The site on this DUF4248 domain-containing protein from Aquimarina poses a mixed chemical problem. Aromatic, aliphatic and proline side chains lie beside charged groups and loop backbone, so a binder must cover nonpolar surface while satisfying polar atoms. All structures and binding effects described here are computed predictions, not laboratory measurements.

Target sequence: MSGTIGKTNKRYKAVSKTVLHQAYQCSPYTFRQWIKKINRKLGSYSGGLYTPKQVKIIIDHLGEPPLLEDVIYQSKY

Starting nanobody: QVQLQESGGGLVQAGGSLKLSCTASGLLSYLLTVGWFRQIARKKREFVASIMGNGVFLNYLDSVKGRFIISRDDAKNTLYLQMNSLKPEDTAVYYCAAAEKFGYSADEEDFDYWGQGTQVTVSS

Structure prediction before any mutation:
Amino acid sequence: MSGTIGKTNKRYKAVSKTVLHQAYQCSPYTFRQWIKKINRKLGSYSGGLYTPKQVKIIIDHLGEPPLLEDVIYQSKY
Amino acid sequence: QVQLQESGGGLVQAGGSLKLSCTASGLLSYLLTVGWFRQIARKKREFVASIMGNGVFLNYLDSVKGRFIISRDDAKNTLYLQMNSLKPEDTAVYYCAAAEKFGYSADEEDFDYWGQGTQVTVSS
């Protein structure tokens, strides 16, 4: 039995709903259904962006999206 | 909790085809990684194929690429494995597996839910 799956140490960007569901390569409707269970934990969507904390909550729930680089700050060097 | 039930296994001659089905008791659309594993006698279960998201990424065991086709039909809550050009080496118990998160590994530890398996026997 696996205990703790490796934690990401990546820094998440503040990103719009559009950027995020595009990172998961799904429609806005599909994305909304996928995050429905965590809506209470996620809180309100304000200013047209999810905060980095909200992005982390979503990724902790769904796993890392295929286009992860669109939602993290990458250290080039 | 999600329960998975495989069906469609059986006996088939080498070169033949078989289509496996896996029905989910909950909404398949909430299972962001779904796939198939198989267990050949006295061996660890091995990854066969998986789908992430709406079919965004498909993974196949190298030895089944071009012969097996994984698909999902979320409206029917069913995952499929079309197996063509079957070989005796494909004889195994096939397990449906699923996870609630996107998962990029082929490790069985990354899958949360498992069916009971269906036997596929390929005669030479």

Numbering is sequential along each chain, not by an antibody scheme. Replacements are always in the binder, and each variant is compared with the parent sequence, the best design up to that point.

## Variant 1

With G53E, E100R and D110S engineered in, the target is predicted to find the binder a looser partner. No reliable pose emerges. Binder Gly53 grazes target Trp34 in the parent, so glutamate may crowd a charge against that ring.

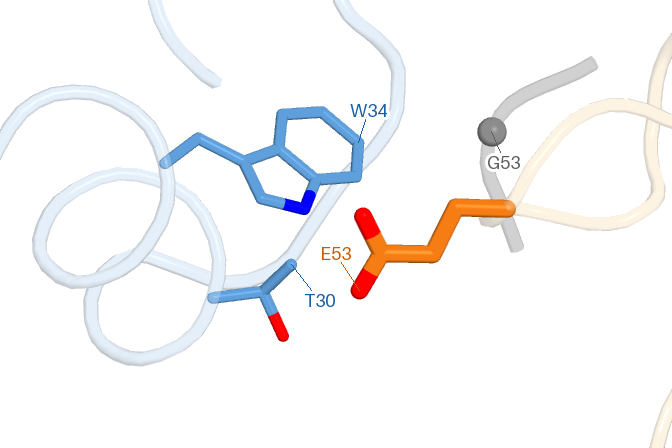
G53E near target Thr30 and Trp34, overlaid on the parent pose, with the old residue gray, the new orange and the target blue. In every panel, a dashed line is a polar contact in that particular model; the text counts only contacts that most of the models share.

## Variant 2

K101R, F102L and E109T are predicted to be detrimental to binding. In the parent, binder Phe102 rests against target Tyr24, Trp34 and Pro66 and shares a backbone hydrogen bond with Leu62. Leucine may fill this aromatic patch poorly, though the variant's placement is uncertain.

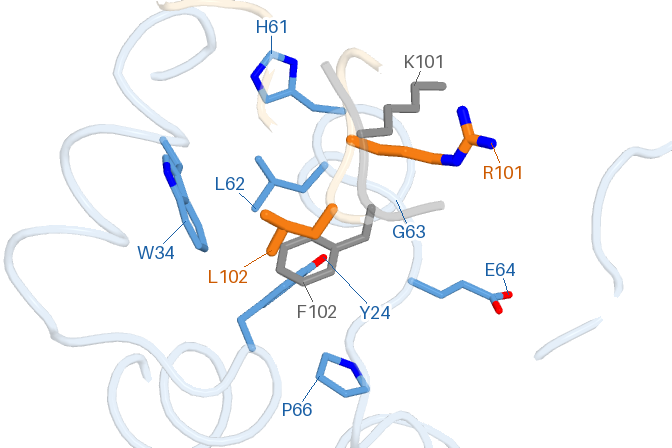
F102L and K101R near target Tyr24, Trp34 and Leu62.

## Variant 3

Y30F, N54Y, F102Y and Y104L make a losing combination in the prediction, which settles on no pose. Binder Tyr104 hydrogen-bonds to the backbone of target Glu64 and Pro65, and leucine has no polar side-chain group to offer there.

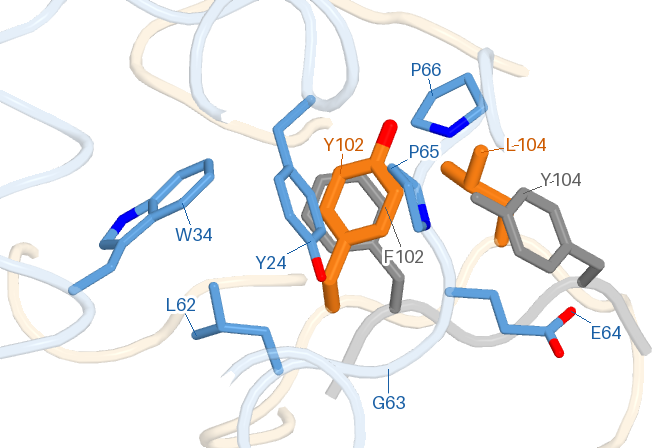
F102Y and Y104L near target Trp34, Glu64 and Pro65.

## Variant 4

The replacements are S29N, Y30F and F102W, and the modelled hold is looser, with the pose unresolved. Binder Ser29 and Tyr30 only brush the target, so suspicion falls on tryptophan being too bulky for the Phe102 site.

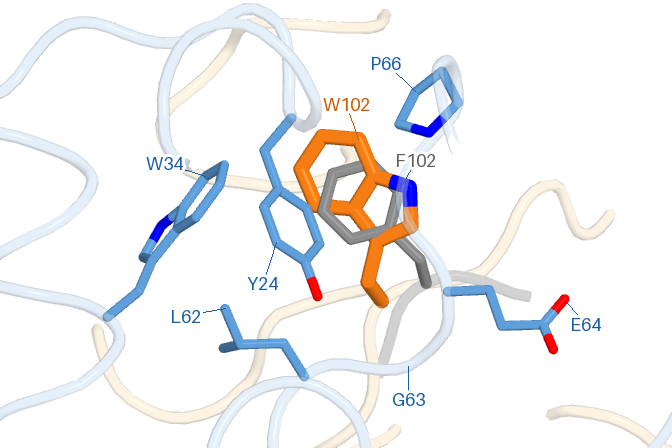
F102W near target Tyr24, Trp34 and Pro66.

## Variant 5

Y30L, G53F and Y104A are expected to weaken binding. No dependable complex is obtained. Alanine gives up the ring that binder Tyr104 lays against target Glu64 and Pro66, while Phe53 may crowd target Trp34.

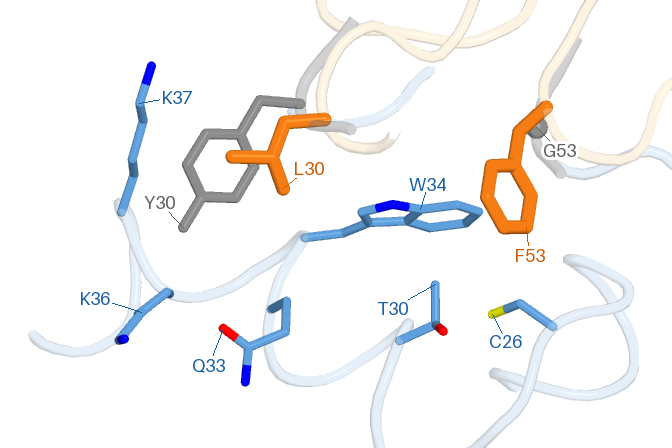
G53F and Y30L near target Thr30, Trp34 and Lys37.

## Variant 6

If L32G, G53S, F102Y and E109R are introduced, the predicted result is a looser partner, of uncertain orientation. Binder Leu32 covers target Trp34 and Leu62, and glycine would leave that nonpolar surface bare.

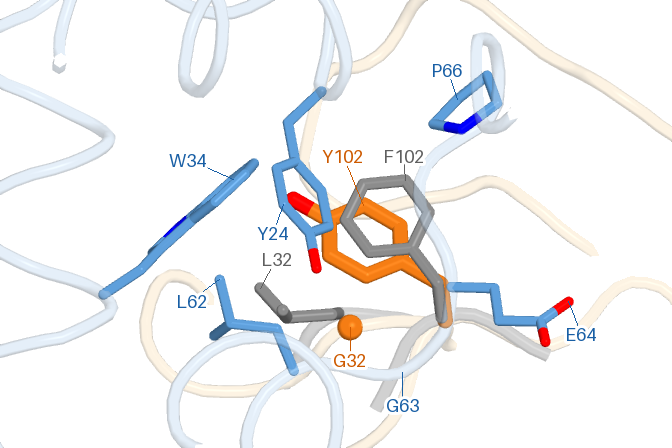
F102Y and L32G near target Trp34 and Leu62, overlaid on the parent pose.

## Variant 7

Applied together, Y30Q, N54I, K101Y and Y104E are predicted to be detrimental, and they yield no credible pose. Binder Lys101 normally hydrogen-bonds to the backbone of target Asp60 and lies along His61, Leu62 and Gly63. Tyrosine may fit poorly there, and Glu104 could repel target Glu64.

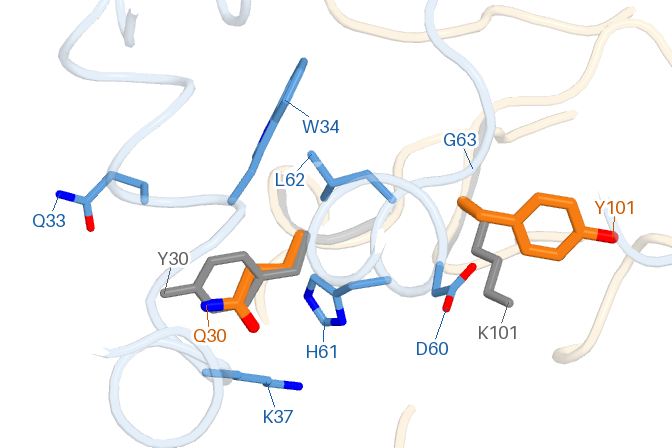
K101Y and Y30Q near target Lys37, Asp60 and His61, overlaid on the parent pose.

## Variant 8

The prediction counts S29R, N54T and F102Y as a loss for binding, with no trustworthy pose. Only Phe102 among these binder residues makes substantial contact, which suggests that its nonpolar site disfavors an added hydroxyl.

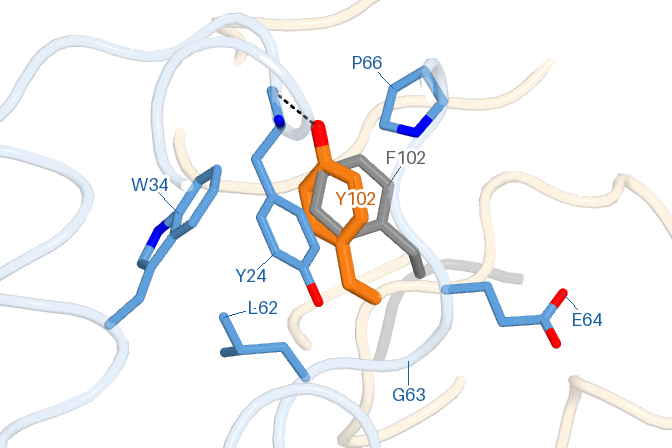
F102Y near target Tyr24, Trp34 and Leu62.

## Variant 9

The replacements are Y30E, N54E, G103A and Y104R, and the modelled hold is tighter. The pose shifts. Binder Glu54 packs and hydrogen-bonds with target Thr30, which Asn54 only grazed. Binder Arg104 keeps the tyrosine's packing on target Glu64 and Pro66, reaches Leu68, and hydrogen-bonds to the Pro65 and Pro66 backbone. A long cationic donor plausibly suits this acidic loop, although credit cannot be divided. Binder Glu30 and Ala103 make no lasting contact. All four replacements enter the parent sequence.

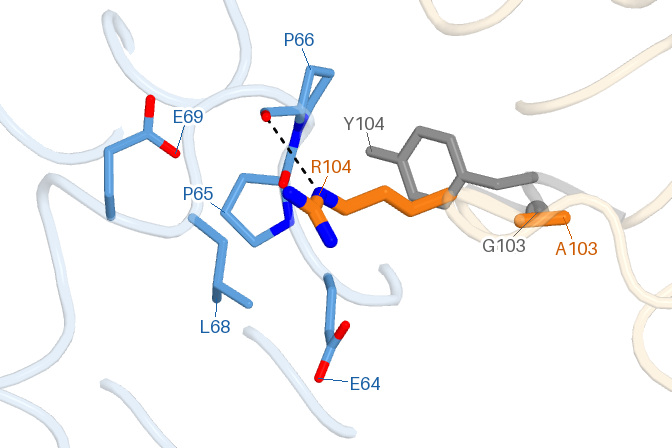
Y104R and G103A near target Glu64, Pro65, Pro66 and Leu68.

## Variant 10

V56G, F57L and S105Y are expected to strengthen binding. Binder positions 56 and 57 release target Gln25, though Leu57 still covers Pro66. Binder Tyr105 hydrogen-bonds to target Glu64, which serine did not engage, and binder Glu54 gains packing on target Trp34. These gains apparently outweigh the losses, which include binder Arg104's contact with target Leu68. All three replacements are carried forward.

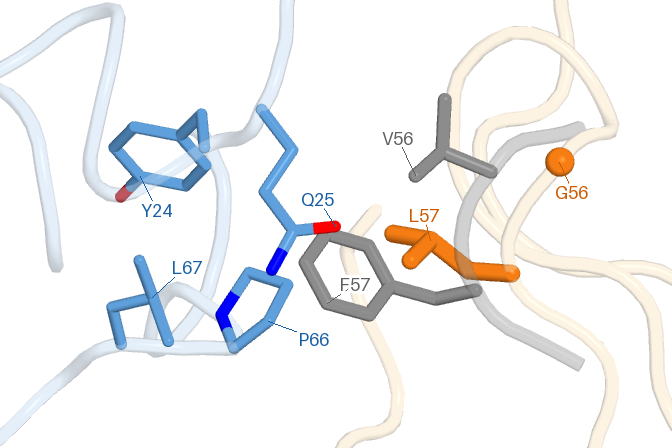
F57L and V56G near target Gln25 and Pro66.

## Variant 11

With L32A, G53L and K101L, the target is predicted to find the binder a far looser partner. The pose becomes indeterminate. Alanine would cover less of target Trp34 and Leu62, Leu53 adds bulk beside Trp34, and Leu101 cannot supply lysine's hydrogen bond.

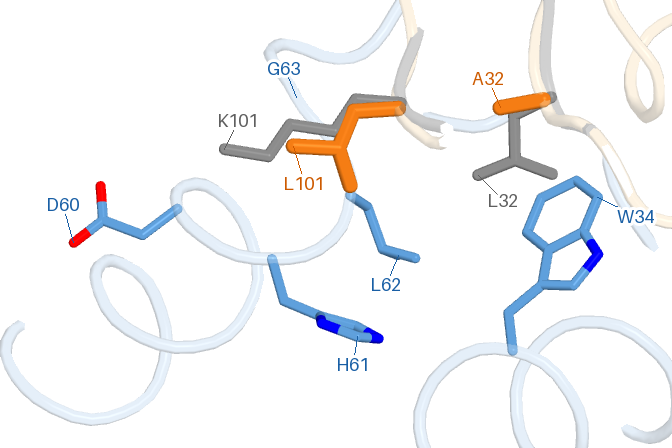
K101L and L32A near target Trp34, Asp60 and Leu62, overlaid on the parent pose.

## Variant 12

F102Y, R104I and Y105R are predicted to be highly detrimental, leaving no reliable pose. Besides the hydroxyl added at binder position 102, isoleucine removes a hydrogen-bond donor beside target Pro65, and the Tyr105 link to target Glu64 is disturbed. Any of these could contribute.

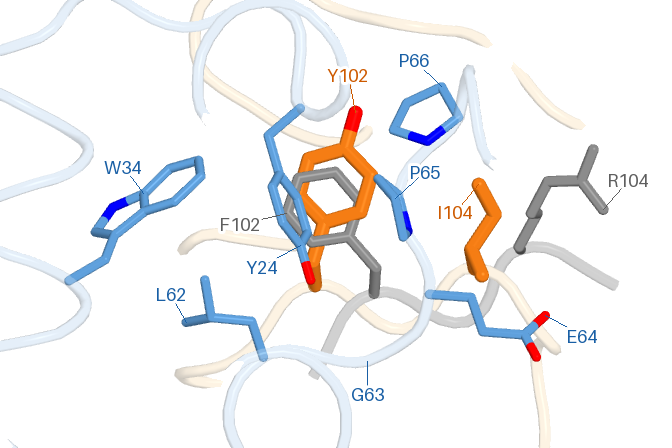
F102Y and R104I near target Trp34, Glu64 and Pro65.

## Variant 13

L32F, G53L, R104W and Y105L are a heavy loss for predicted binding, and the binder cannot be placed with confidence. Two polar partners of the target's Glu64–Pro65 segment become largely hydrophobic, while added bulk may crowd target Trp34.

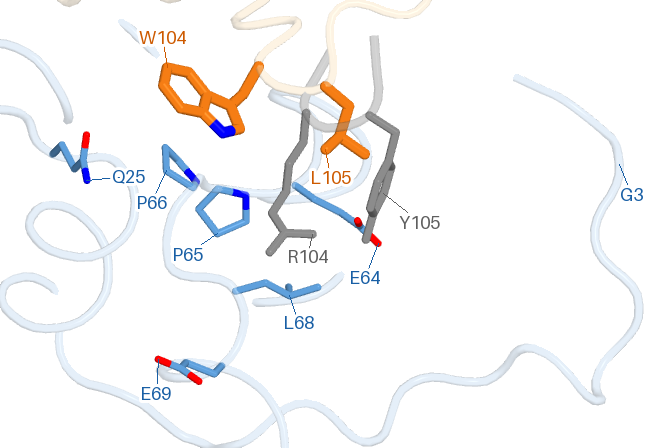
R104W and Y105L near target Glu64, Pro65 and Pro66.

## Variant 14

The replacements are E54N, K101R and Y105S, and the modelled hold is looser. Binder Asn54 keeps target Trp34 but loses Thr30, and Ser105 drops the hydrogen bond to target Glu64. Binder Arg101 preserves the bond to target Asp60 but leaves His61. The shorter side chains at 54 and 105 probably fall short of their partners.

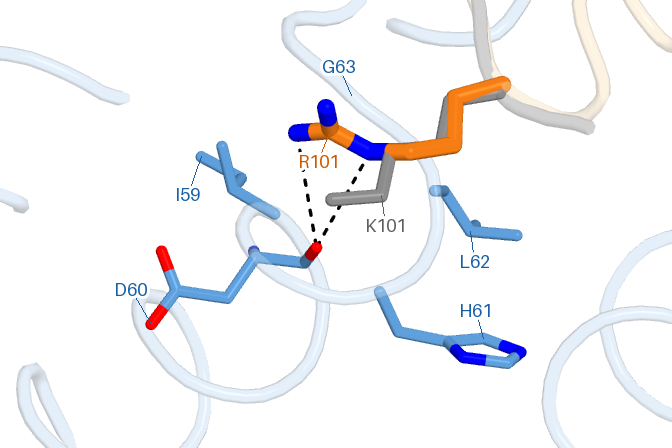
K101R near target Asp60, His61 and Leu62.

## Variant 15

L32I, E54I and E109D are expected to leave binding about unchanged. Binder Ile32 retains target Trp34 but not Leu62, and Ile54 packs against target Thr30 and Trp34 without a hydrogen bond. Binder Lys101 loses target Asp60, His61 and Gly63, while binder Glu100 gains a salt bridge to target Lys37, perhaps in compensation. The parent sequence stays.

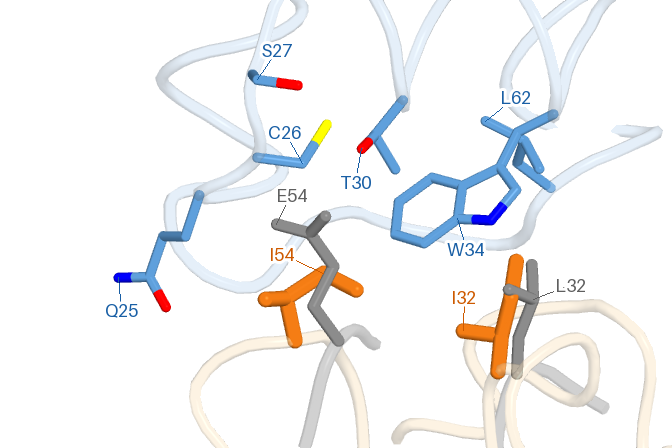
E54I and L32I near target Thr30, Trp34 and Leu62.

## Variant 16

If L32G, K101S, R104K and Y105V are introduced, the predicted result is a much looser partner with no settled pose. Four contacting side chains shrink at once, probably uncovering target Trp34 and Leu62 and eroding hydrogen bonds around Glu64. Keeping a positive charge at binder position 104 is insufficient here.

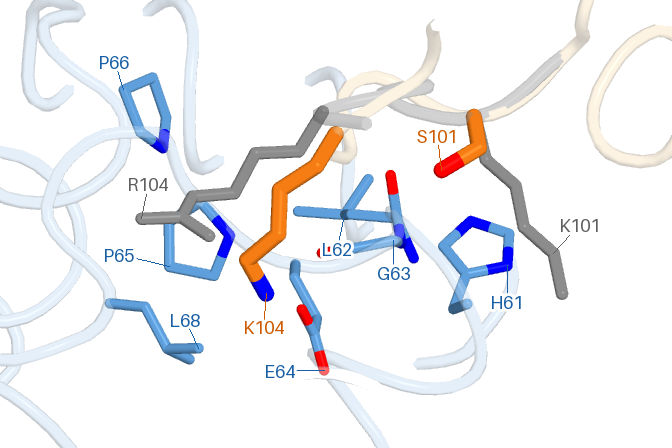
R104K and K101S near target Leu62, Glu64 and Pro65, overlaid on the parent pose.

## Variant 17

Applied together, L32I, V34M and G55I are predicted to be beneficial. Binder Ile55 adds packing on target Gln25, while binder Met34 makes no persistent contact. As in variant 15, Ile32 touches only target Trp34, and the Glu100 salt bridge appears as Lys101 loses contacts. Here, however, binder Glu54 is retained and gains a hydrogen bond to the target's Ser27 backbone, and binder Arg104 forms a salt bridge with target Glu64. These additions may explain the difference. All three replacements are kept.

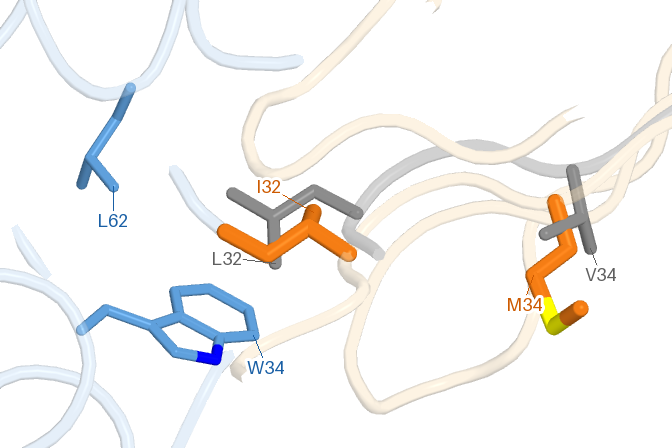
L32I and V34M near target Trp34 and Leu62.

## Variant 18

The prediction counts E30L, G53M and R104S as a large loss for binding. The pose shifts. Binder Ser104 hydrogen-bonds to the target's Glu64 backbone but lacks arginine's salt bridge and proline packing, a likely cost. Binder Leu30 merely brushes target Lys37, Met53 finds no steady partner, and Glu54 loses target Cys26 and Ser27.

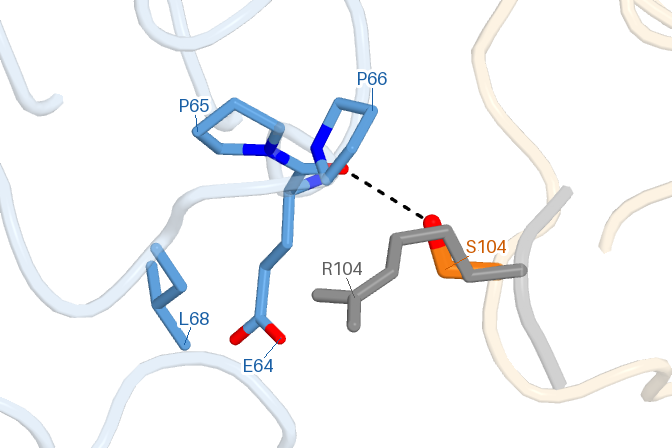
R104S near target Glu64, Pro65 and Pro66.

## What the predictions favor

Variant 17 is the best design overall, with a confidently modelled interface and far stronger predicted binding than the starting nanobody.

Final sequence: QVQLQESGGGLVQAGGSLKLSCTASGLLSELITMGWFRQIARKKREFVASIMGEIGLLNYLDSVKGRFIISRDDAKNTLYLQMNSLKPEDTAVYYCAAAEKFARYADEEDFDYWGQGTQVTVSS

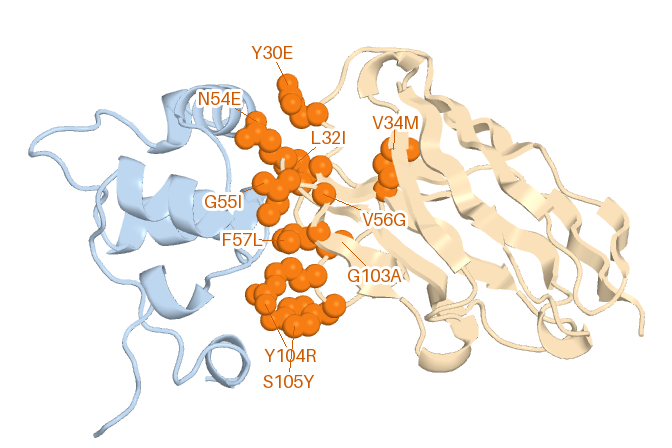
The final complex, with the target pale blue, the binder pale orange and side chains that differ from the start as orange spheres.

Because replacements always come in groups, preferences at single positions are inferences. The predictions favor a nonpolar center with binder Phe102 against target Tyr24, Trp34 and Pro66, its backbone bonded to Leu62. Around it, aliphatic binder side chains at 32, 55 and 57 cover target Trp34, Gln25 and Pro66 respectively, and binder Lys101 lies against target Leu62.

At the edges, the favored side chains are long and polar. Binder Arg104 and Tyr105 engage target Glu64, and binder Glu100 pairs with target Lys37. Binder Glu54 hydrogen-bonds to target Ser27 and Thr30, though isoleucine is tolerated there in one combination.

The changes to avoid are those seen only in variants with weaker predicted binding: replacing Phe102, Lys101 or Gly53, cutting position 32 to alanine or glycine, and placing a small, acidic or hydrophobic residue at 104.